Student: This site asks a small helical binder to satisfy several kinds of chemistry at once. Arginines, hydroxyl-bearing loop residues, acidic strand residues, tyrosines and a greasy patch near the chain's end all lie close together. The target is the C-terminal domain of a bacterial translation elongation factor, EF-Tu. These are the sequences.

Target: MLHVTARIKLFKTEAGGRTSFVRSGYRPNLRFGDLYTEGALTFPDRQQMYPGAEGEVCVTLVHPEYVREHLVVSAHFDLMEGARKVGEGTLLAVPAALQKTEAASGAPVTADVL

Starting binder: MIDIEKALLKLNPKKILKAIKLAIKELKKFYKEGKISKKQYIFLYHNLKSKKEQAKDSIKYGREFDKEELINFFEFIYNNKNYKDLLEKVFKKL

Predicted complex (target, then binder):
Amino acid sequence: MLHVTARIKLFKTEAGGRTSFVRSGYRPNLRFGDLYTEGALTFPDRQQMYPGAEGEVCVTLVHPEYVREHLVVSAHFDLMEGARKVGEGTLLAVPAALQKTEAASGAPVTADVL
Amino acid sequence: MIDIEKALLKLNPKKILKAIKLAIKELKKFYKEGKISKKQYIFLYHNLKSKKEQAKDSIKYGREFDKEELINFFEFIYNNKNYKDLLEKVFKKL
Repeated sequence: MLHVTARIKLFKTEAGGRTSFVRSGYRPNLRFGDLYTEGALTFPDRQQMYPGAEGEVCVTLVHPEYVREHLVVSAHFDLMEGARKVGEGTLLAVPAALQKTEAASGAPVTADVL
Repeated sequence: MIDIEKALLKLNPKKILKAIKLAIKELKKFYKEGKISKKQYIFLYHNLKSKKEQAKDSIKYGREFDKEELINFFEFIYNNKNYKDLLEKVFKKL
């Protein structure tokens, strides 16, 4: 399980986005290139996020290994519900624990994770 | 031919949970019978498990269930030739 920070935009409904708002716990598929993984979204600054809105979110990746090569700052991803793209986002922060999971165990220090 | 949106919109929360549970059951059969790849199985299983937990929480805590996302996901399944029959079996048993 991995927590990252991203900025996302939900498309307006008339632009093909959702018709209803989402709240923390929303679990779309995140598409990085051709790779998919589920991400649960937590909204630190709002209770509801409406179609057309943009903002920062905490993303909880249950299976980060499916998109490991994409988990870098500035990586772009799509918000998917089945085949429907309902938004998009960009990673803002990726914790050093990701590098530690890929390389070895131990405390999250740059030398330790590589 | 199933209209996924109409079929799901008329279901109460307990029937939604039943539909997801049946979908997981049929998915395991499809995988065991070699009808889908391991990559397809893992993707579908994790998504259905996530929606199953959301449906269980909706029932337990009286929380609103996101039918819009479920409809879009079931339509994705139904429009794929490799596992279209999965949902036909689900709705037949529902």

Tutor: Keep one caution in mind: the structures are models, and every change in binding discussed here is computed, not observed in an experiment. In the starting model, the binder's helix 3 faces Y36, N29 and Y66 of the target, while its helix 4 and the loop before it face R18, T19, S20 and E81. That starting binder is our first reference.

Student: Take Q54->F + F76->R. Q54, on helix 3, only grazes the target's R27, and F76, on helix 4, packs against G82 and A83. After both changes, is the binder predicted to bind more or less avidly?

Tutor: Less avidly, it seems. F54 finds no steady contact, and R76 still lies against G82 and A83. Perhaps R76 brings a charge that gains no partner there. The reference stays as it was.

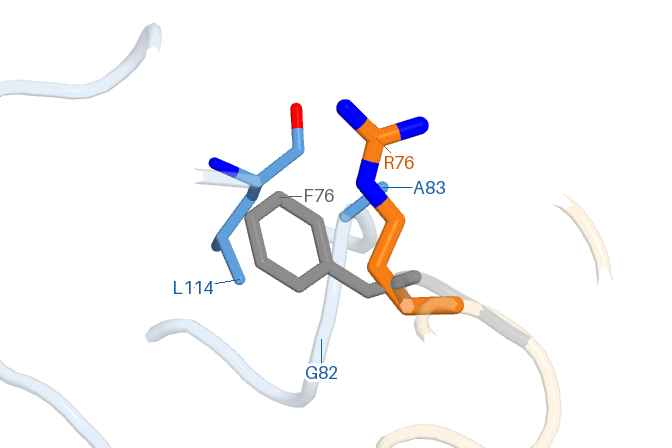
F76->R beside the target's G82, A83 and L114, with the old side chain in gray, the new one in orange and the target in blue. The close-ups each come from a single predicted structure, whose polar contacts are dashed; the text counts only contacts that most of the models share.

Student: Next is E68->D + F73->I, both on helix 4. E68 forms a salt bridge with R18 and hydrogen bonds with T19 and S20, including their backbone. F73 only brushes G82. In what direction, if any, would this pair move predicted binding?

Tutor: Downward, and by a long way. The model gives no pose reliable enough to read new contacts from. D68 keeps the negative charge but is shorter, so it may not reach everything E68 did. F73->I could contribute too. The reference is unchanged.

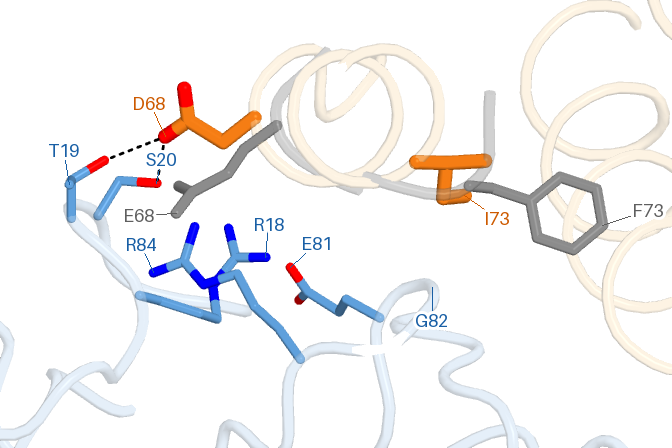
E68->D and F73->I near the target's R18, T19, S20, E81, G82 and R84.

Student: What about S50->R + E68->S? S50, on helix 3, lightly touches R27 and E38, and E68 has the contacts we just described. Would the pair tighten or loosen the predicted grip?

Tutor: Loosen it, greatly. Again the binding pose can't be trusted in detail. Serine has no charge to offer R18, which is a likely part of the loss, though S50->R changed alongside it. We keep the same reference.

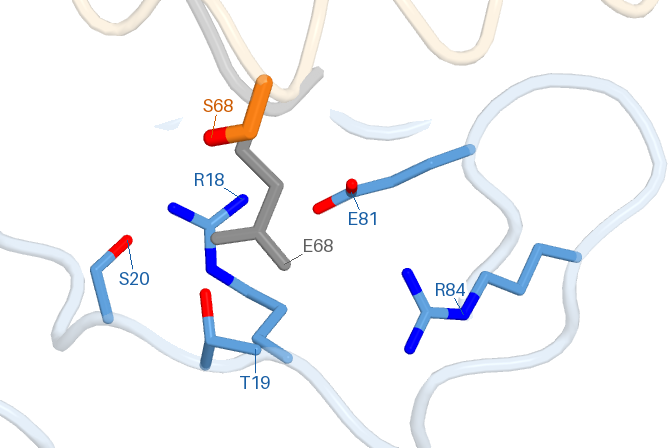
E68->S laid onto the earlier design's pose, near the target's R18, T19, S20, E81 and R84.

Student: Now N47->D + E64->D. N47, on helix 3, hydrogen-bonds to N29, and E64, in the loop, forms a salt bridge with the target's R23. Does the prediction have this variant binding more or less avidly?

Tutor: Far less avidly, it seems. D47 keeps the hydrogen bond to N29, but D64 has no steady contact. N72 of the binder now packs on R84, and the like-charge approach of D66 to E81 disappears. The shorter acid at 64 may simply fall short of R23, but that looks small beside so large a drop. The reference stands.

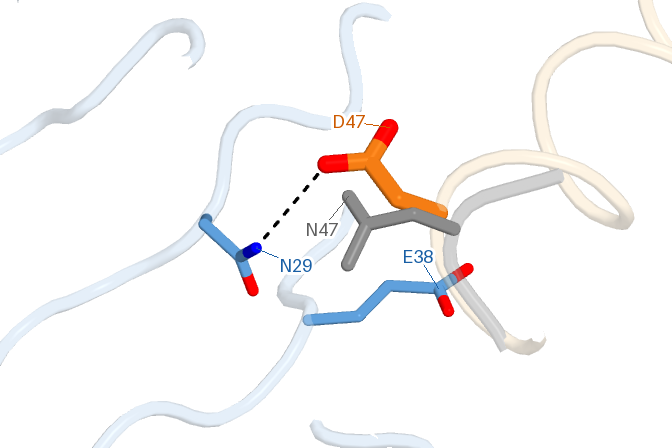
N47->D near the target's N29 and E38.

Student: Then H46->R + E75->K. H46, on helix 3, packs on Y66 and hydrogen-bonds to it, while E75, on helix 4, touches nothing steadily. Which way, if any, should predicted binding go?

Tutor: Upward, by a clear margin. R46 still packs on Y66, though without the hydrogen bond, and K75 remains free of steady contacts. The listed contacts don't explain the gain, nor can we divide it between the two changes. Both are carried forward, so the reference now has R46 and K75.

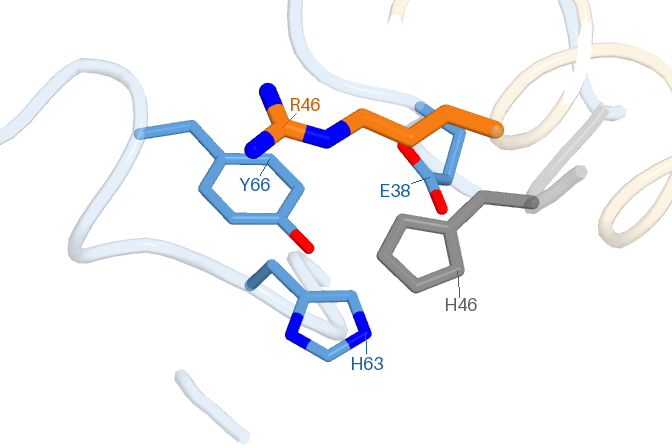
H46->R near the target's E38, H63 and Y66.

Student: From that reference, try R46->L + D66->E. R46 packs on Y66, and D66, in the loop, forms a salt bridge with R18. Would the grip be expected to tighten or loosen?

Tutor: Loosen, and severely. No dependable pose emerges. Leucine can pack, but it lacks arginine's charge and polarity, which may matter beside a tyrosine hydroxyl. D66->E keeps its charge but is longer, and its share is unknown. R46 and D66 stay.

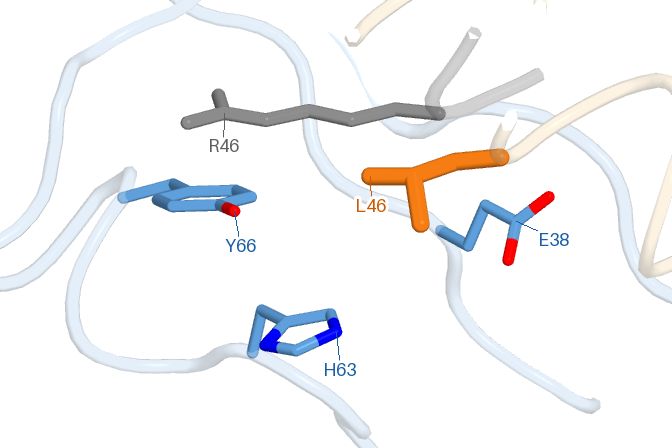
R46->L near the target's E38, H63 and Y66.

Student: How about E69->P + N72->W on helix 4? E69 packs on Y26 and E81. N72 packs on E81 and R84 and hydrogen-bonds to both. Is the variant predicted to bind more avidly or less?

Tutor: Much less avidly, it seems. P69 keeps only E81, and W72 packs on R84 but loses its hydrogen bonds. Q54 gains packing on R27 and E68 gains a salt bridge with R84, while F76 lets go of G82. Proline fits poorly within a helix, which is one plausible cause. The reference holds.

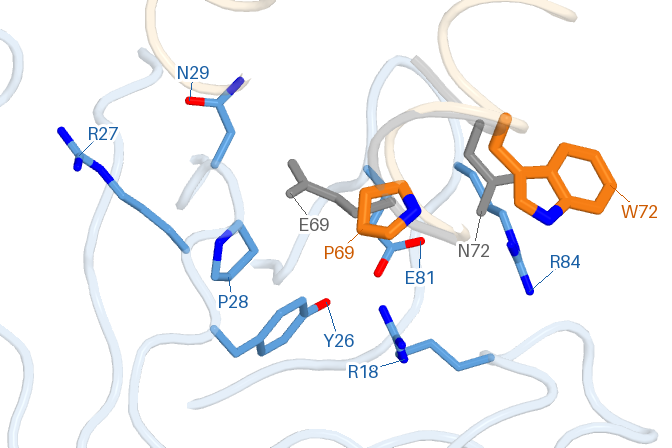
E69->P and N72->W near the target's R18, Y26, R27, P28, N29, E81 and R84.

Student: Consider R46->H + N72->D. R46 packs on Y66, and N72 has those contacts with E81 and R84. In which direction would you expect the prediction to move?

Tutor: Downward, by a large amount. The pose is too uncertain to interpret. D72 would place a negative charge by the acidic E81, a likely source of repulsion. The return to histidine at 46 may also cost something, but the pair can't tell us. Neither change is kept.

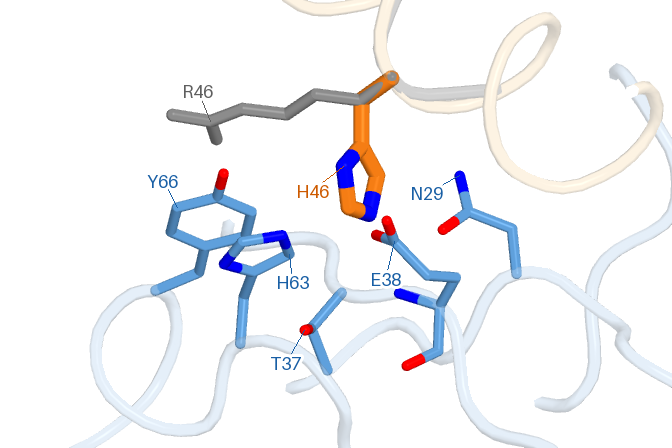
R46->H laid onto the earlier design's pose, near the target's N29, T37, E38, H63 and Y66.

Student: R46->M + E68->Q is next. R46 packs on Y66, and E68 holds R18, T19 and S20 while sitting close to E81, a like charge. Would this tighten or loosen the modelled grip?

Tutor: Loosen it, by a wide margin. The model can't place the complex with confidence. Glutamine is about the size of glutamate but neutral, so the missing charge opposite R18 is a reasonable suspect. Methionine also removes the charge at 46, so the blame may be shared. The reference remains.

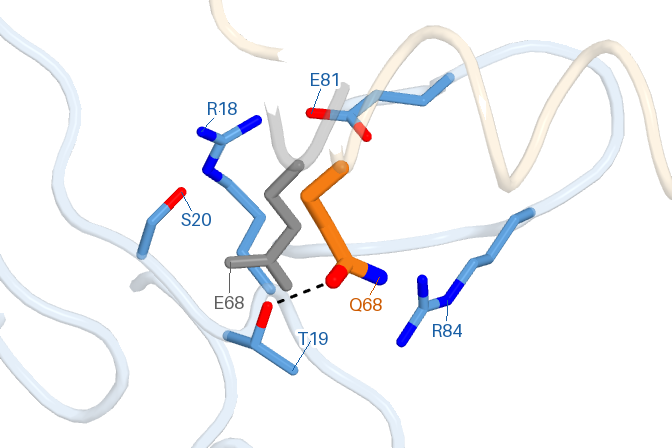
E68->Q near the target's R18, T19, S20, E81 and R84.

Student: Now F43->W + E64->L. F43, on helix 3, packs on Y36, and E64 pairs with R23. After these, is binding predicted to be more avid or less?

Tutor: Far less avid, it seems. W43 packs on V109, V113 and L114 instead of Y36. L64 rests on R23 but can't form a salt bridge. K39 gains V113, and F76 loses G82. Tryptophan's extra bulk may be what shifts position 43 off Y36. F43 and E64 are retained.

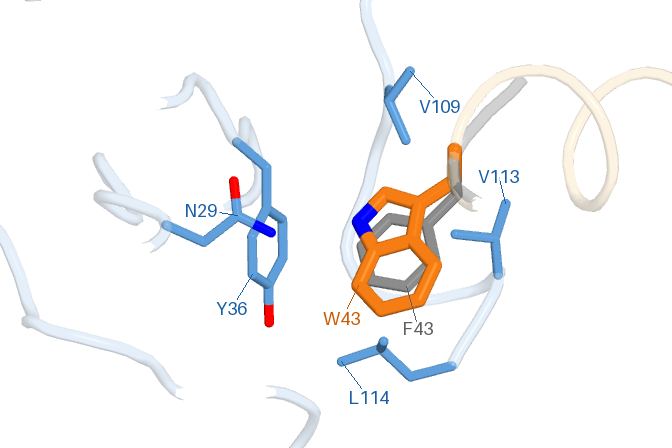
F43->W with the old binder laid onto the new pose, near the target's N29, Y36, V109, V113 and L114.

Student: And Q54->S + E68->K? Q54 just grazes G25 and R27, and E68 has its salt bridge and hydrogen bonds. Where would this send predicted binding, if anywhere?

Tutor: Downward, steeply. There is no reliable pose to inspect. Lysine puts a positive charge where R18 had a negative partner, so repulsion is the natural inference. Q54 had little contact to lose. The reference doesn't change.

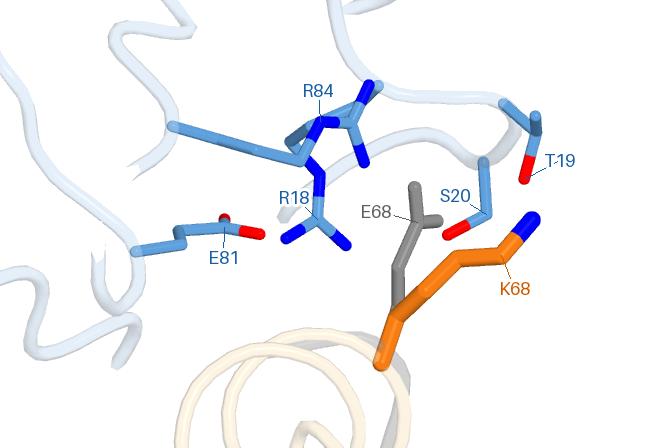
E68->K laid onto the earlier design's pose, near the target's R18, T19, S20, E81 and R84.

Student: Try neighbors, then: E68->R + E69->Y. E68 grips R18, T19 and S20, and E69 packs on Y26 and E81. Should the predicted hold get tighter or looser?

Tutor: Looser, by a lot. The model doesn't commit to a binding pose. R68 would again set positive against positive at R18. What Y69 does can't be separated here. Both glutamates stay.

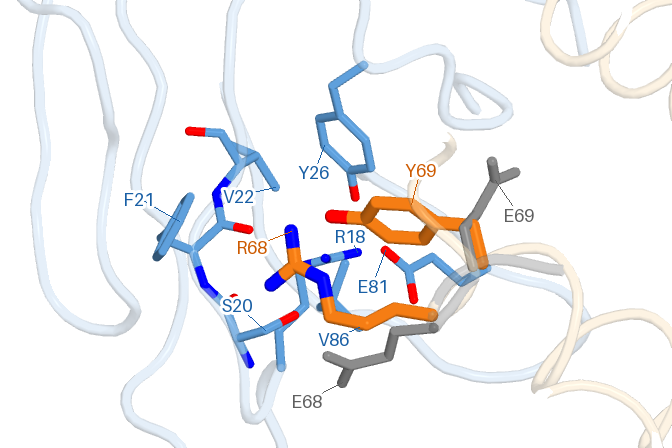
E68->R and E69->Y laid onto the earlier design's pose, near the target's R18, S20, F21, V22, Y26, E81 and V86.

Student: R46->G + E69->Y pairs that tyrosine with a different change. R46 packs on Y66, and E69 on Y26 and E81. More avid or less, by the prediction?

Tutor: Much less avid, it seems. G46 barely reaches E38, and Y69 packs on P28 and E81. S50 loses its packing on E38, while N72 loses packing on E81 and its hydrogen bond to R84. Glycine has no side chain to cover Y66, a probable part of the cost. The reference is kept.

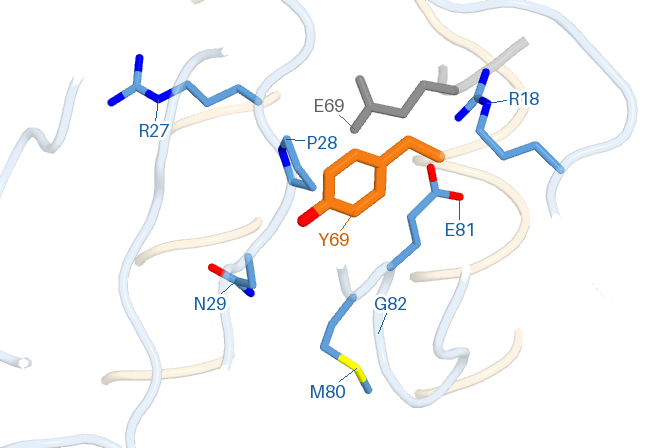
E69->Y near the target's R18, R27, P28, N29, M80, E81 and G82.

Student: Next, S50->G + E68->N. S50 hydrogen-bonds to R27 and packs on E38, and E68 has its usual partners. Which way would predicted binding move, if at all?

Tutor: Downward, and far. Once more the pose is unreliable. Asparagine is both shorter than glutamate and uncharged, so it is poorly equipped to replace the salt bridge with R18. Glycine also gives up the S50 hydroxyl. Neither is adopted.

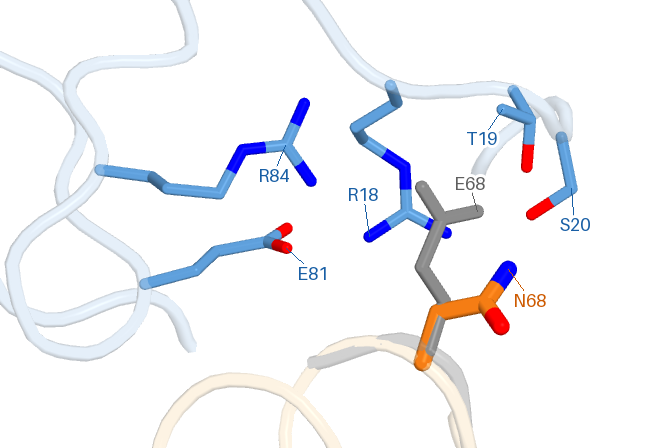
E68->N laid onto the earlier design's pose, near the target's R18, T19, S20, E81 and R84.

Student: What of E69->L + F76->A? E69 packs on Y26 and E81, and F76 on G82 and A83. Does the model expect a tighter or a looser grip?

Tutor: Tighter, by a large margin. L69 packs on E81, and A76 on G82 and L114. Q40 gains V113, F43 gains N29 and N47 gains E38. There are losses too: S50's packing on E38, E64's salt bridge with R23 and N72's hydrogen bond to R84. Removing a negative charge beside E81 may help, but the two changes came together. Both are carried forward, so the reference now has R46, K75, L69 and A76.

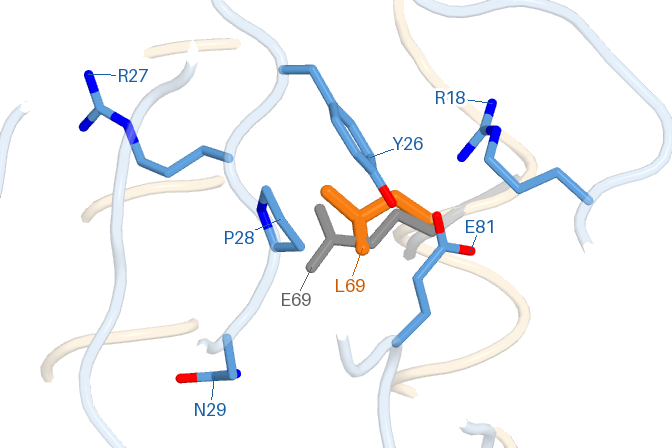
E69->L near the target's R18, Y26, R27, P28, N29 and E81.

Student: From there, F43->V + D66->W. F43 now packs on N29, Y36, V109, V113 and L114, and D66 pairs with R18. Would the variant be predicted to bind more or less avidly?

Tutor: Less avidly, it seems. V43 keeps only V109 and V113, and W66 has no steady contact. N47 loses E38 and S50 its hydrogen bond to R27, though Q54 gains packing on R27. Valine is smaller than phenylalanine and covers less, while tryptophan can't replace the charge of D66. The reference is unchanged.

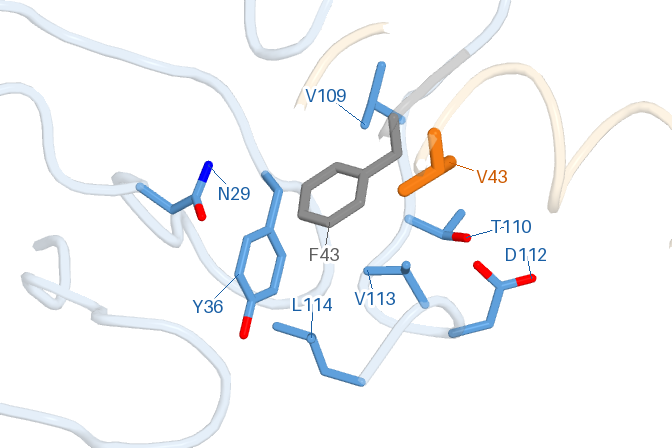
F43->V near the target's N29, Y36, V109, T110, D112, V113 and L114.

Student: K39->T + E68->S brings serine back with another partner. K39, on helix 3, packs on V113, and E68 still holds R18, T19 and S20. What direction for predicted binding?

Tutor: Downward, by a large step. No trustworthy pose results. As before, serine leaves R18 without its charged partner at 68. Threonine is also shorter than lysine and may cover V113 less well. K39 and E68 remain.

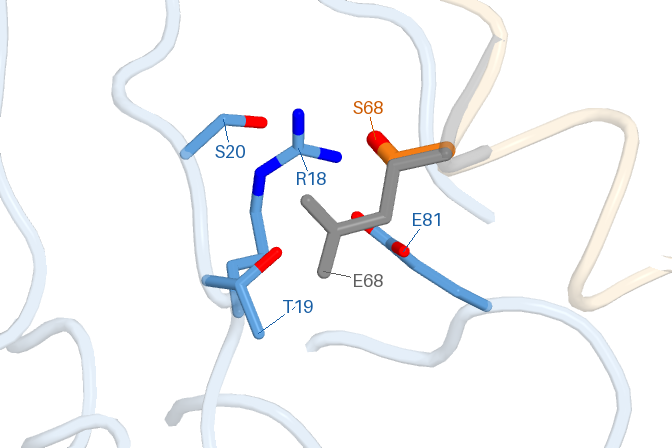
E68->S laid onto the earlier design's pose, near the target's R18, T19, S20 and E81.

Student: Last, E68->D + L69->R. E68 has the same contacts, and L69 packs on E81. Tighter or looser, in the prediction?

Tutor: Looser, to a large degree. The pose is again too doubtful to read. The shorter acid at 68 is a recurring suspect. R69 has a charge opposite to E81's, yet that doesn't rescue the pair. The reference stands as the overall best, predicted to bind far better than the starting binder.

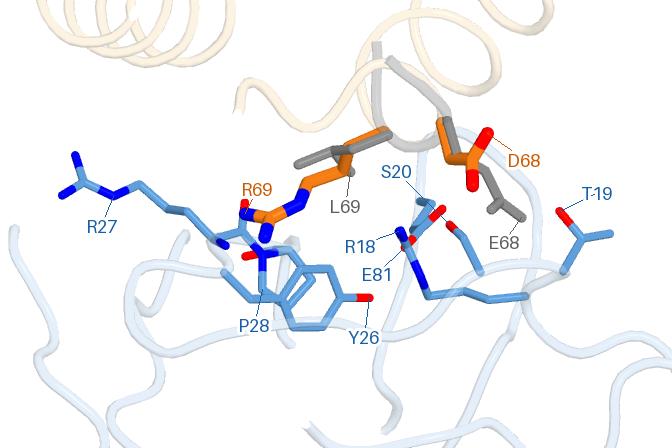
L69->R and E68->D laid onto the earlier design's pose, near the target's R18, T19, S20, Y26, R27, P28 and E81.

Final binder: MIDIEKALLKLNPKKILKAIKLAIKELKKFYKEGKISKKQYIFLYRNLKSKKEQAKDSIKYGREFDKELLINFFKAIYNNKNYKDLLEKVFKKL

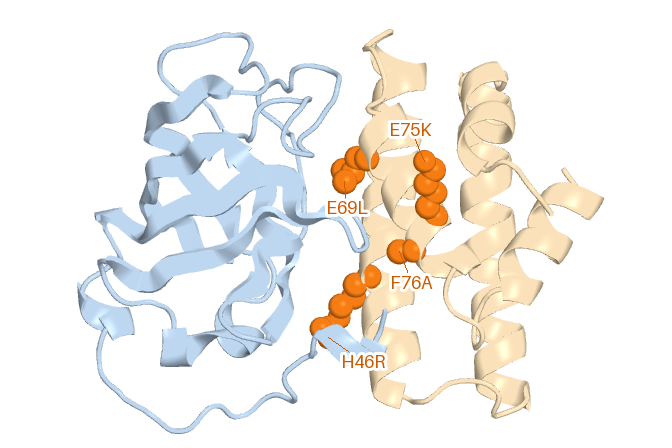
The whole final complex, with the target in pale blue, the binder in pale orange and the side chains that differ from the start as orange spheres.

Student: So what does this target want from a binder?

Tutor: Above all, the predictions favor glutamate at 68, facing R18, T19 and S20. Shorter, neutral and positive replacements all coincide with large predicted losses, though each had a partner change. D66 adds a second acid for R18. It is best kept, on thinner evidence.

On helix 3, position 43 favors phenylalanine, which spans N29, Y36 and the V109, V113 and L114 patch. Both the larger tryptophan and the smaller valine came with losses. Position 46 favors arginine, which in the final model packs on H63 and Y66 and hydrogen-bonds to Y66. N47 supports it by bonding to N29.

On helix 4, leucine at 69 and alanine at 76 are favored as a pair; their separate worth is unknown. N72 suits E81 as a neutral polar residue. The predictions advise against losing the acid at 68, adding negative charge near E81, or putting proline at 69. Because every variant combined two changes, these are preferences to test singly, not settled rules.